A binder to this site on the PemK/MazF family toxin of a Eubacteriales type II toxin-antitoxin system faces two kinds of surface. One is a helix that mixes hydrophobic side chains with polar and basic ones, and the other is a neighboring strand and loop bearing aspartates. The chemical problem is to cover both while compensating polar groups for the water they lose.

Target sequence: MYIQGTVIDIEFPFQGDSQKTKRRPAVVTDFDDMHTTVILLKVTSHEPRTDYDYVLLDAGMAGLKEGSVIRCNHILTVNNDLLCDKRGDLSRRDFIRVLALYQTALISGSEELY

Starting antibody Fv: VH: EVQLVESGGGLVQPGGSLRLSCAASGFTEFDPFMHWVRQAPGKGLEWVASINMYNDPTYYADSVKGRFTISADTSKNTAYLQMNSLRAEDTAVYYCAREDLGSRSLRRIFFDYWGQGTLVTVSS VL: DIQMTQSPSSLSASVGDRVTITCRASQDISNYLAWYQQKPGKAPKLLIYSASTLQSGVPSRFSGSRSGTDFTLTISSLQPEDFATYYCQQGSIPGMLITFGQGTKVEIK

A model of the two together, with the target as the first chain:
């Protein structure tokens, strides 16, 4: 089931090594028109590095620790057979800003795909 | 009920300026963009400009770069198009438009919602 | 810098006719194409998105298809209310690549 703004735990590959994964939080952000695939954005506790990195204002509502960062151009695409293994939801104000940065990354061709 | 309302059109001399507004209401969705599309009398549709309402990247068609400026006031859910150095070829109905995020992927830009349009006439 | 070429520029047809309008992209745009209907004095109305998906509330006599870079809007049985101008639009990302075809005016005899 596809629900935008939900924070879930998932096996997220390491950048540069698709054989190796780690369970980490990710944000359900977008989908294809057929709703067969879901676009996830990487969550990290590391400092923001680029203009596409967004520091959450309402991390508690998201089930995340204070200072958590959404890397809005770090994209994992999965089949829409995700279970409801939910941490929390982004607040409306956080999700609006995540969507804005995500779409800006798409327009500028700045995606980092996993 | 979603509504887009343009205003600010009118008659202006070449070299003049106008400021258009597009007020949005009834949106509960998170679409970050507002777009302007124009149509000269008897002609086709031409995309003009877009703004990301929340982080302010702006995008312009080549035909208007340097003359038009798009801006937004997110507290009023309103976008603006400042049109300077107007020329006869800028005469058009100007529409604002938005996507419906709940029906499609953000990886494609298609316009579900259009305002009624506001006429800009540039004539001596 | 994607060009969208519509054909024909205009056509006349009778009620009940099958009408076909084509739009050709200058390069591959996948299925990232929409069709709009515009009646005189009105804003455009989205008919079809993603090449072939019918927008909610649009009659089933409208359909869209894709073959490579060629896209087709078909009206299976033209009705009097279908008198309008039709536009294709590509909205590919990356870049703000929003381009409309020049339009096809459909006149009912």
């Amino acid at each position: 089931m596809y629900i935008q703004g939900t924070v879930i735990d998932i096996e997220f590959p390491f950048q540069g090594d698709s054989q190796k994964t780690k369970r980490r939080p990710a944000v359900v952000t977008d989908f294809d028109d057929m709703h067969t695939t879901v676009i996830l954005l990487k969550v990290t506790s590391h400092e923001p590095r680029t203009d596409y990195d967004y520091v959450l204002l309402d991390a508690g509502m998201a089930g995340l620790k204070e200072g958590s960062v959404i890397r809005c151009n770090h994209i994992l695409t999965v089949n829409n057979d995700l279970l409801c293994d939910k941490r929390g939801d982004l607040s409306r104000r956080d999700f609006i800003r995540v969507l804005a940065l995500y779409q800006t990354a798409l327009i500028s061709g700045s995606e980092e795909l996993y | 009920e979603v509504q887009l309302v343009e205003s600010g059109g009118g008659l202006v001399q070449p070299g003049g300026s106008l400021r258009l507004s597009c007020a949005a209401s009834g949106f509960t969705e998170f679409d970050p963009f507002m777009h302007w599309v124009r149509q000269a009398p008897g002609k086709g549709l031409e995309w003009v400009a877009s703004i990301n309402m929340y982080n302010d990247p702006t995008y312009y068609a080549d035909s208007v770069k340097g003359r038009f400026t798009i801006s937004a006031d997110t507290s009023k859910n309103t976008a603006y198009l400042q049109m300077n150095s107007l020329r006869a070829e800028d005469t058009a109905v100007y529409y604002c438009a938005r996507e419906d995020l709940g029906s499609r992927s953000l990886r494609r830009i298609f316009f579900d919602y259009w305002g009624q349009g506001t006429l800009v006439t540039v004539s001596s | 810098d994607i060009q969208m070429t519509q054909s024909p520029s205009s056509l006349s047809a009778s009620v009940g006719d099958r009408v076909t309008i084509t739009c050709r992209a200058s390069q591959d745009i996948s299925n990232y194409l929409a069709w709009y209907q515009q009646k005189p004095g009105k804003a455009p109305k989205l008919l079809i998105y993603s090449a072939s998906t019918l927008q909610s509330g649009v009659p089933s006599r409208f359909s869209g298809s894709r073959s490579g870079t060629d896209f087709t809007l078909t009206i299976s049985s033209l009705q009097p209310e279908d008198f309008a101008t039709y536009y294709c639009q590509q909205g590919s990302i990356p870049g703000m690549l929003i381009t409309f075809g020049q339009g096809t005016k459909v006149e009912i005899k």

All structures and outcomes here are computed predictions, and none has been checked by experiment. Binder residues are marked VH or VL, and numbering runs sequentially along each chain rather than by an antibody scheme. Each round is compared with the working design, the best so far.

## Round 1: VH F33L

VH Phe33, in CDR-H1, rests against Gln103 and Ile107 of the target helix. What does F33L do?

Prediction: Predicted binding is improved, and the substitution is kept. Leucine touches the same two residues, so the aromatic ring seems unnecessary, though the contacts do not explain the gain.

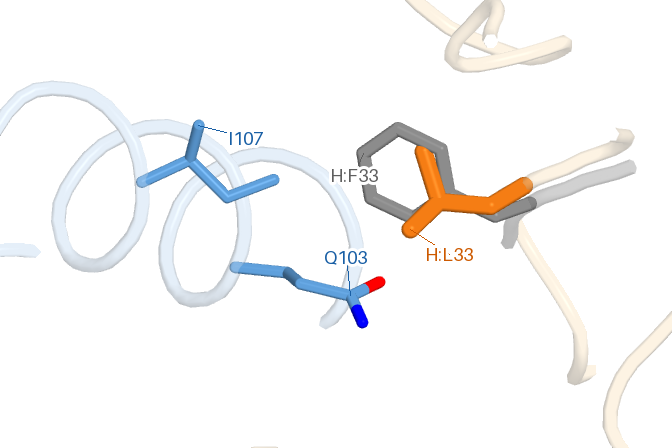
VH F33L beside target Gln103 and Ile107, with the old side chain gray, the new one orange and target residues blue. Only one of the repeated predictions is pictured each time, with dashes for its possible hydrogen bonds; some don't hold up in repeat predictions, and the text doesn't count them.

## Round 2: VH N52L

In CDR-H2, VH Asn52 hydrogen-bonds to target Thr104 and the backbone of target Ala100. How does N52L fare?

Prediction: It is disfavored by the calculation and dropped. Leucine lies against target Thr104 but makes neither bond, and VH Asn55 loses its own bond to that threonine. The amide probably anchors a small polar network.

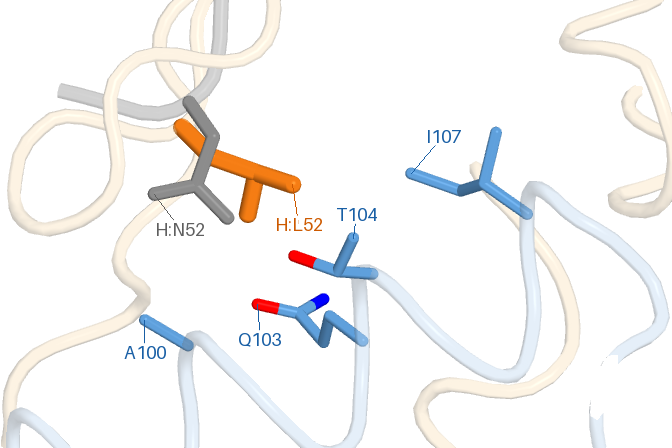
VH N52L with target Ala100, Gln103, Thr104 and Ile107.

## Round 3: VH Y54D and G102T

VH Tyr54 in CDR-H2 covers target Ile96, Arg97 and Ala100, and its backbone hydrogen-bonds to that arginine. VH Gly102 in CDR-H3 grazes target Gln4. What follows from Y54D with G102T?

Prediction: The modelled interface deteriorates, so neither is kept. The aspartate only brushes target Arg97, and the threonine meets target Phe95. Despite new contacts elsewhere, VH Asn52 and Asn55 each lose a hydrogen bond. Removing the ring from the helix is a plausible cause, but the two effects cannot be separated.

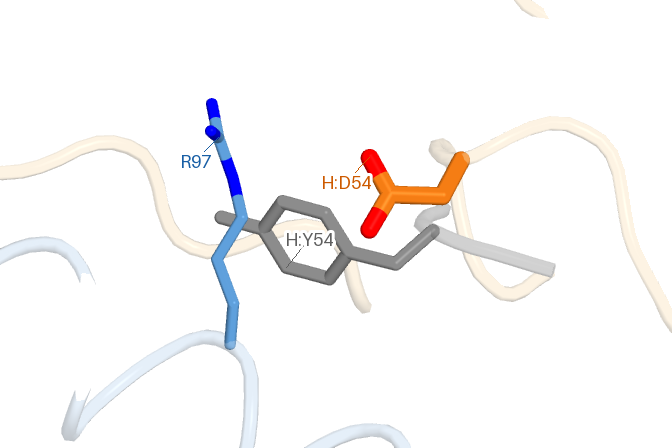
VH Y54D near target Arg97, with the old binder laid onto the new pose.

## Round 4: VH G102S and VL G95E

VH Gly102 skims target Gln4, while VL Gly95 in CDR-L3 shares a backbone-to-backbone hydrogen bond with target Ile107. Do G102S and G95E make a difference?

Prediction: Predicted binding is essentially unchanged, and the working design stands. Serine finds no stable partner, and glutamate preserves the main-chain bond, which presumably does not require glycine.

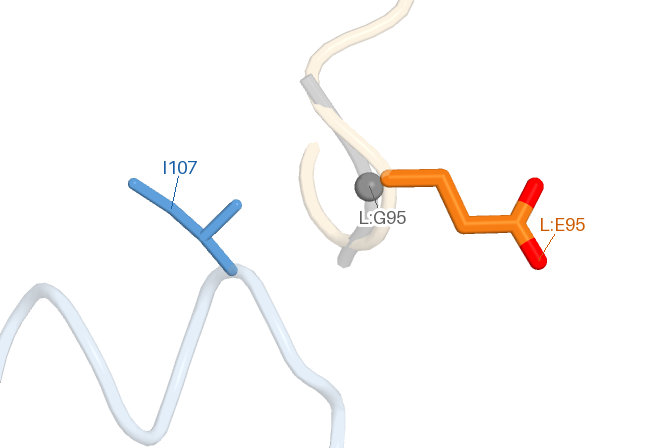
VL G95E beside target Ile107.

## Round 5: VH P57V and VL G95R

VH Pro57 in CDR-H2 sits against target Thr104, and VL Gly95 bonds to the backbone of target Ile107. What comes of P57V with G95R?

Prediction: This variant is expected to be a stronger binder and becomes the working design. Both positions keep their contacts, while VH Leu106 trades packing against target Tyr102 for Gln103. The contacts offer no clear explanation, and neither substitution can be credited alone.

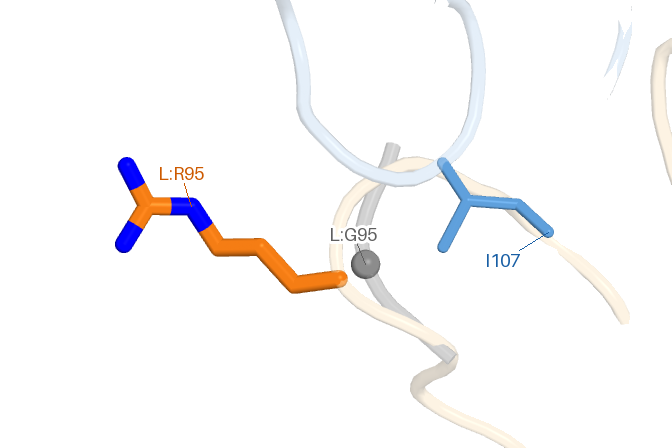
VL G95R beside target Ile107.

## Round 6: VH S105I and R107N

In CDR-H3, VH Ser105 hydrogen-bonds to target Asp30, Asp33 and the Phe31 backbone, and touches target Asp32. VH Arg107 leans on target Leu106. How does the site respond to S105I with R107N?

Prediction: Predicted binding is greatly reduced, and both are discarded. Isoleucine touches target Phe31 and Asp33 without any of serine's bonds. Asparagine retains target Leu106 and bonds to target Tyr102, but VH Ser103 loses its backbone bond to target His35. The new packing may repay too little of the lost polar bonding, although losing a positive charge could also matter.

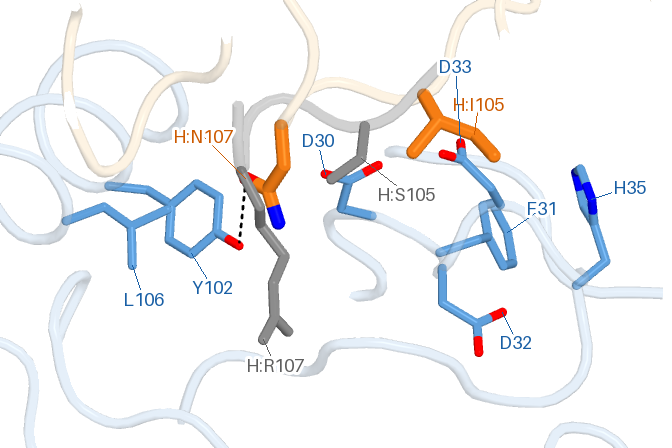
VH S105I and R107N among target Asp30, Phe31, Asp32, Asp33, His35, Tyr102 and Leu106.

## Round 7: VH E29V and V57W

VH Glu29 in CDR-H1 contacts target Ile96, and VH Val57 contacts target Thr104. What happens with E29V and V57W?

Prediction: A weaker binder is expected, so the working design stays. The new valine has no steady target contact, while tryptophan still rests on target Thr104. Either the lost contact or the added bulk could be responsible.

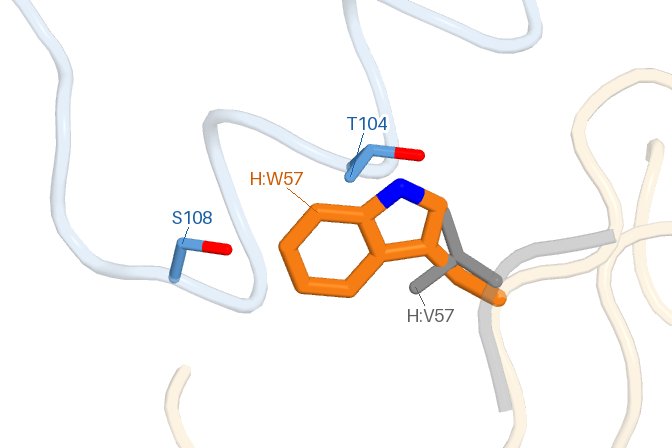
VH V57W near target Thr104 and Ser108.

## Round 8: VH E29D and D31G

VH Glu29 lies against target Ile96, whereas nearby VH Asp31 has no lasting target contact. What is the effect of E29D with D31G?

Prediction: The pair is favored by the calculation and carried forward. VH Asp29 forms a salt bridge with target Arg92, and VH Pro32 and Leu101 now reach target Leu99. The glycine has no steady partner. Charge pairing may help, as may a more flexible loop, but their contributions are not isolated.

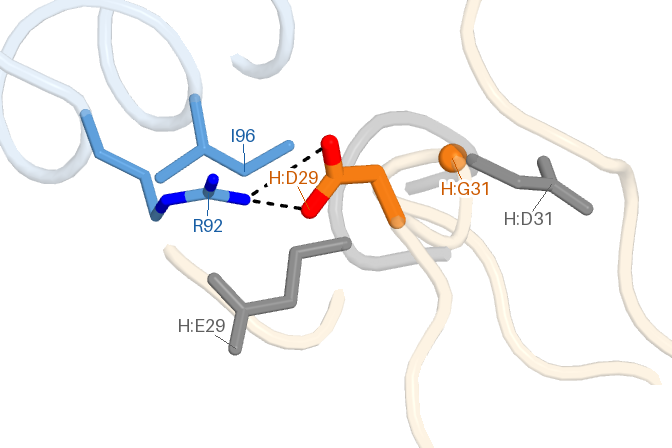
VH E29D and D31G with target Arg92 and Ile96.

## Round 9: VH S105Y and R108K

VH Ser105 hydrogen-bonds to target Asp30, Phe31 and Asp33, and VH Arg108, also in CDR-H3, packs and forms a salt bridge with target Asp33. Where do S105Y and R108K lead?

Prediction: The modelled interface holds about level, and neither is adopted. Tyrosine gives up the hydrogen bonds but lies across target Asp30, Phe31 and Ile39. Lysine keeps the salt bridge, and VH Arg107 gains one with target Glu111. These gains may offset the losses.

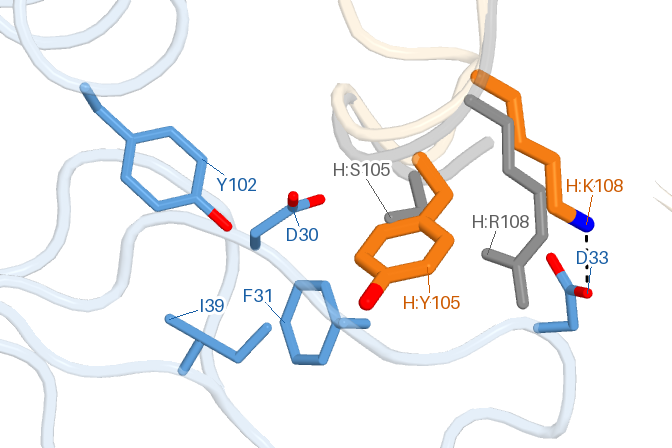
VH S105Y and R108K with target Asp30, Phe31, Asp33, Ile39 and Tyr102.

## Round 10: VH Y59S and S105P

VH Tyr59 in CDR-H2 touches target Ile107, and VH Ser105 bonds to target Asp30, Phe31 and Asp33. How do Y59S and S105P perform together?

Prediction: The calculation disfavors them, and they are set aside. VH Ser59 loses hold of the target, and VL Arg95 loses its backbone bond to target Ile107. Proline touches target Phe31 and Asp32 but has neither a hydroxyl nor a backbone NH to donate a hydrogen bond. Losses at either site could account for the decline.

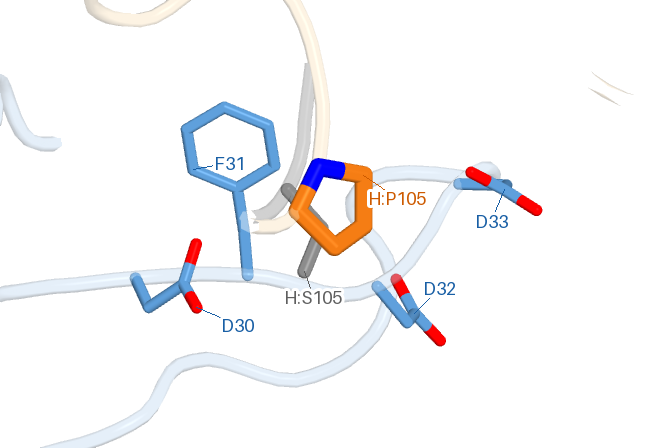
VH S105P beside target Asp30, Phe31, Asp32 and Asp33.

## Round 11: VH G102H

VH Gly102 makes only glancing contact with target Gln4. What does G102H bring?

Prediction: The calculation shows no real preference, so glycine remains. Histidine makes no persistent contact, suggesting that it adds little at this edge of the interface.

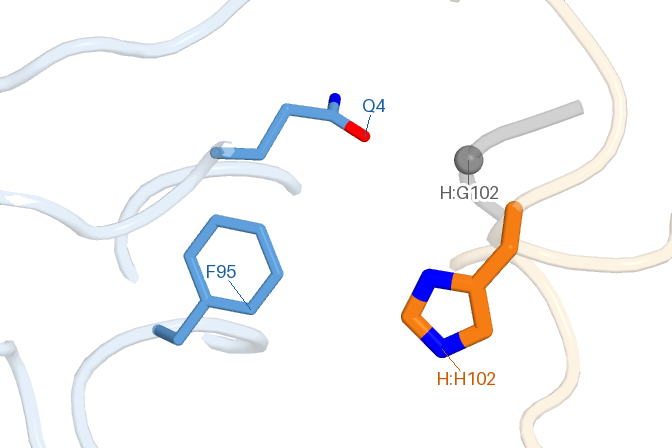
VH G102H near target Gln4 and Phe95.

## Round 12: VL I93L

VL Ile93 in CDR-L3 nestles against target Leu106 and Ile107. Does I93L alter the outcome?

Prediction: Expected binding stays about the same, and isoleucine is retained. Leucine covers the same pair, so this hydrophobic patch appears to accept either branching pattern.

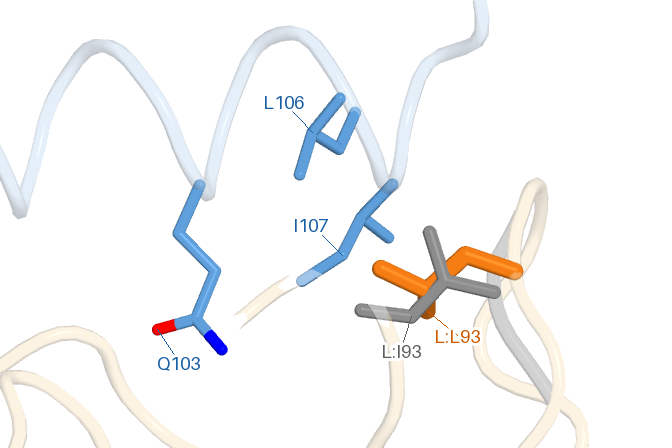
VL I93L with target Gln103, Leu106 and Ile107.

## Round 13: VH R108K and VL S50P

Target Asp33 takes a salt bridge from VH Arg108 and a hydrogen bond from VL Ser50 in CDR-L2. What results from R108K with S50P?

Prediction: Predicted binding is roughly unchanged, and the pair is not taken up. Both new residues scarcely reach target Asp33, but VL Tyr32 and Tyr49 now contact it, the latter with a hydrogen bond. These replacement partners probably compensate.

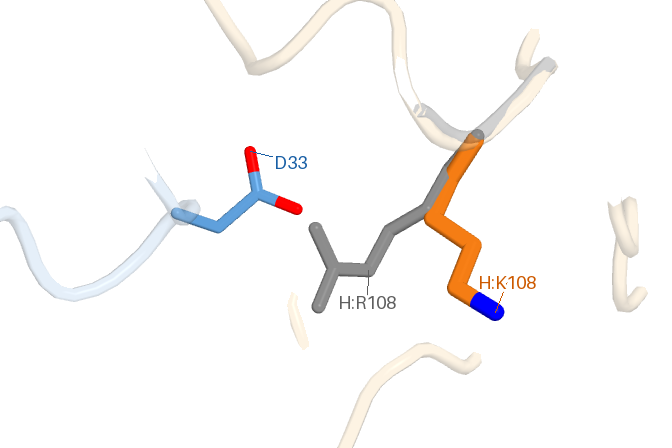
VH R108K beside target Asp33.

## Round 14: VH L106V

VH Leu106 in CDR-H3 fits against target Leu99, Tyr102 and Gln103, and its backbone bonds to target Asp30 and Gln103. How does L106V compare?

Prediction: The modelled interface neither clearly improves nor deteriorates, and leucine stays. Valine loses the bond to target Asp30 but keeps the helix contacts, which may be enough.

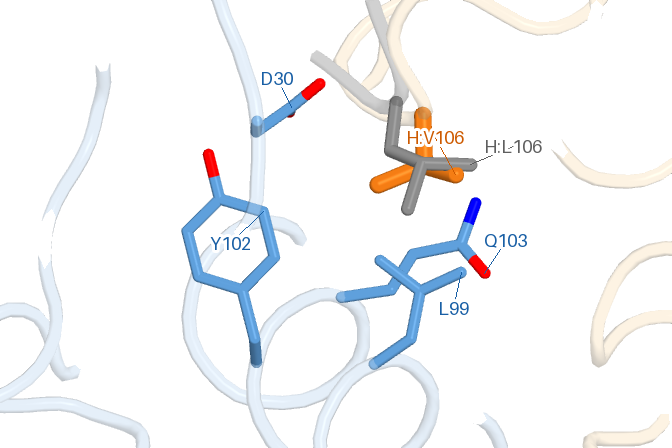
VH L106V with target Asp30, Leu99, Tyr102 and Gln103.

## What the predictions favor

The best design overall comes from round 8 and carries VH E29D, D31G, F33L and P57V with VL G95R. It is expected to be a much stronger binder than the start, and its interface is modelled with confidence.

Final sequence: VH: EVQLVESGGGLVQPGGSLRLSCAASGFTDFGPLMHWVRQAPGKGLEWVASINMYNDVTYYADSVKGRFTISADTSKNTAYLQMNSLRAEDTAVYYCAREDLGSRSLRRIFFDYWGQGTLVTVSS VL: DIQMTQSPSSLSASVGDRVTITCRASQDISNYLAWYQQKPGKAPKLLIYSASTLQSGVPSRFSGSRSGTDFTLTISSLQPEDFATYYCQQGSIPRMLITFGQGTKVEIK

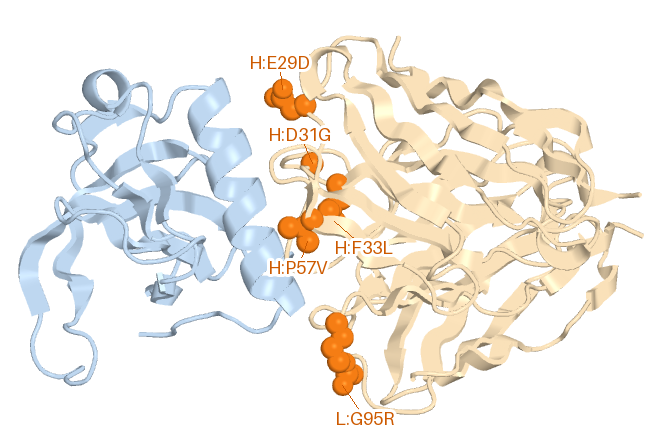
The final complex, with the target pale blue, the binder pale orange and side chains that differ from the start as orange spheres.

Along the target helix, the predictions favor hydrophobic cover. VH Tyr54 spans target Ile96 to Ala100, VH Leu33 is preferred to phenylalanine beside target Gln103, and VH Tyr59 joins CDR-L3 around target Ile107. Leucine or valine serves at VH 106, and isoleucine or leucine at VL 93.

They also favor polar partners within that cover, most clearly VH Asn52, which bonds to target Thr104 alongside VH Asn55. VH Asp29, facing target Arg92, is favored together with VH Gly31, and VH Val57 together with VL Arg95. At the acidic strand and loop, VH Ser105 supplies hydrogen bonds while VH Arg108 and VL Ser50 hold target Asp33, though alternatives are tolerated where other contacts appear to compensate.

The predictions argue against leucine at VH 52 and against the VH pairs Y54D with G102T, E29V with V57W, Y59S with S105P and, above all, S105I with R107N.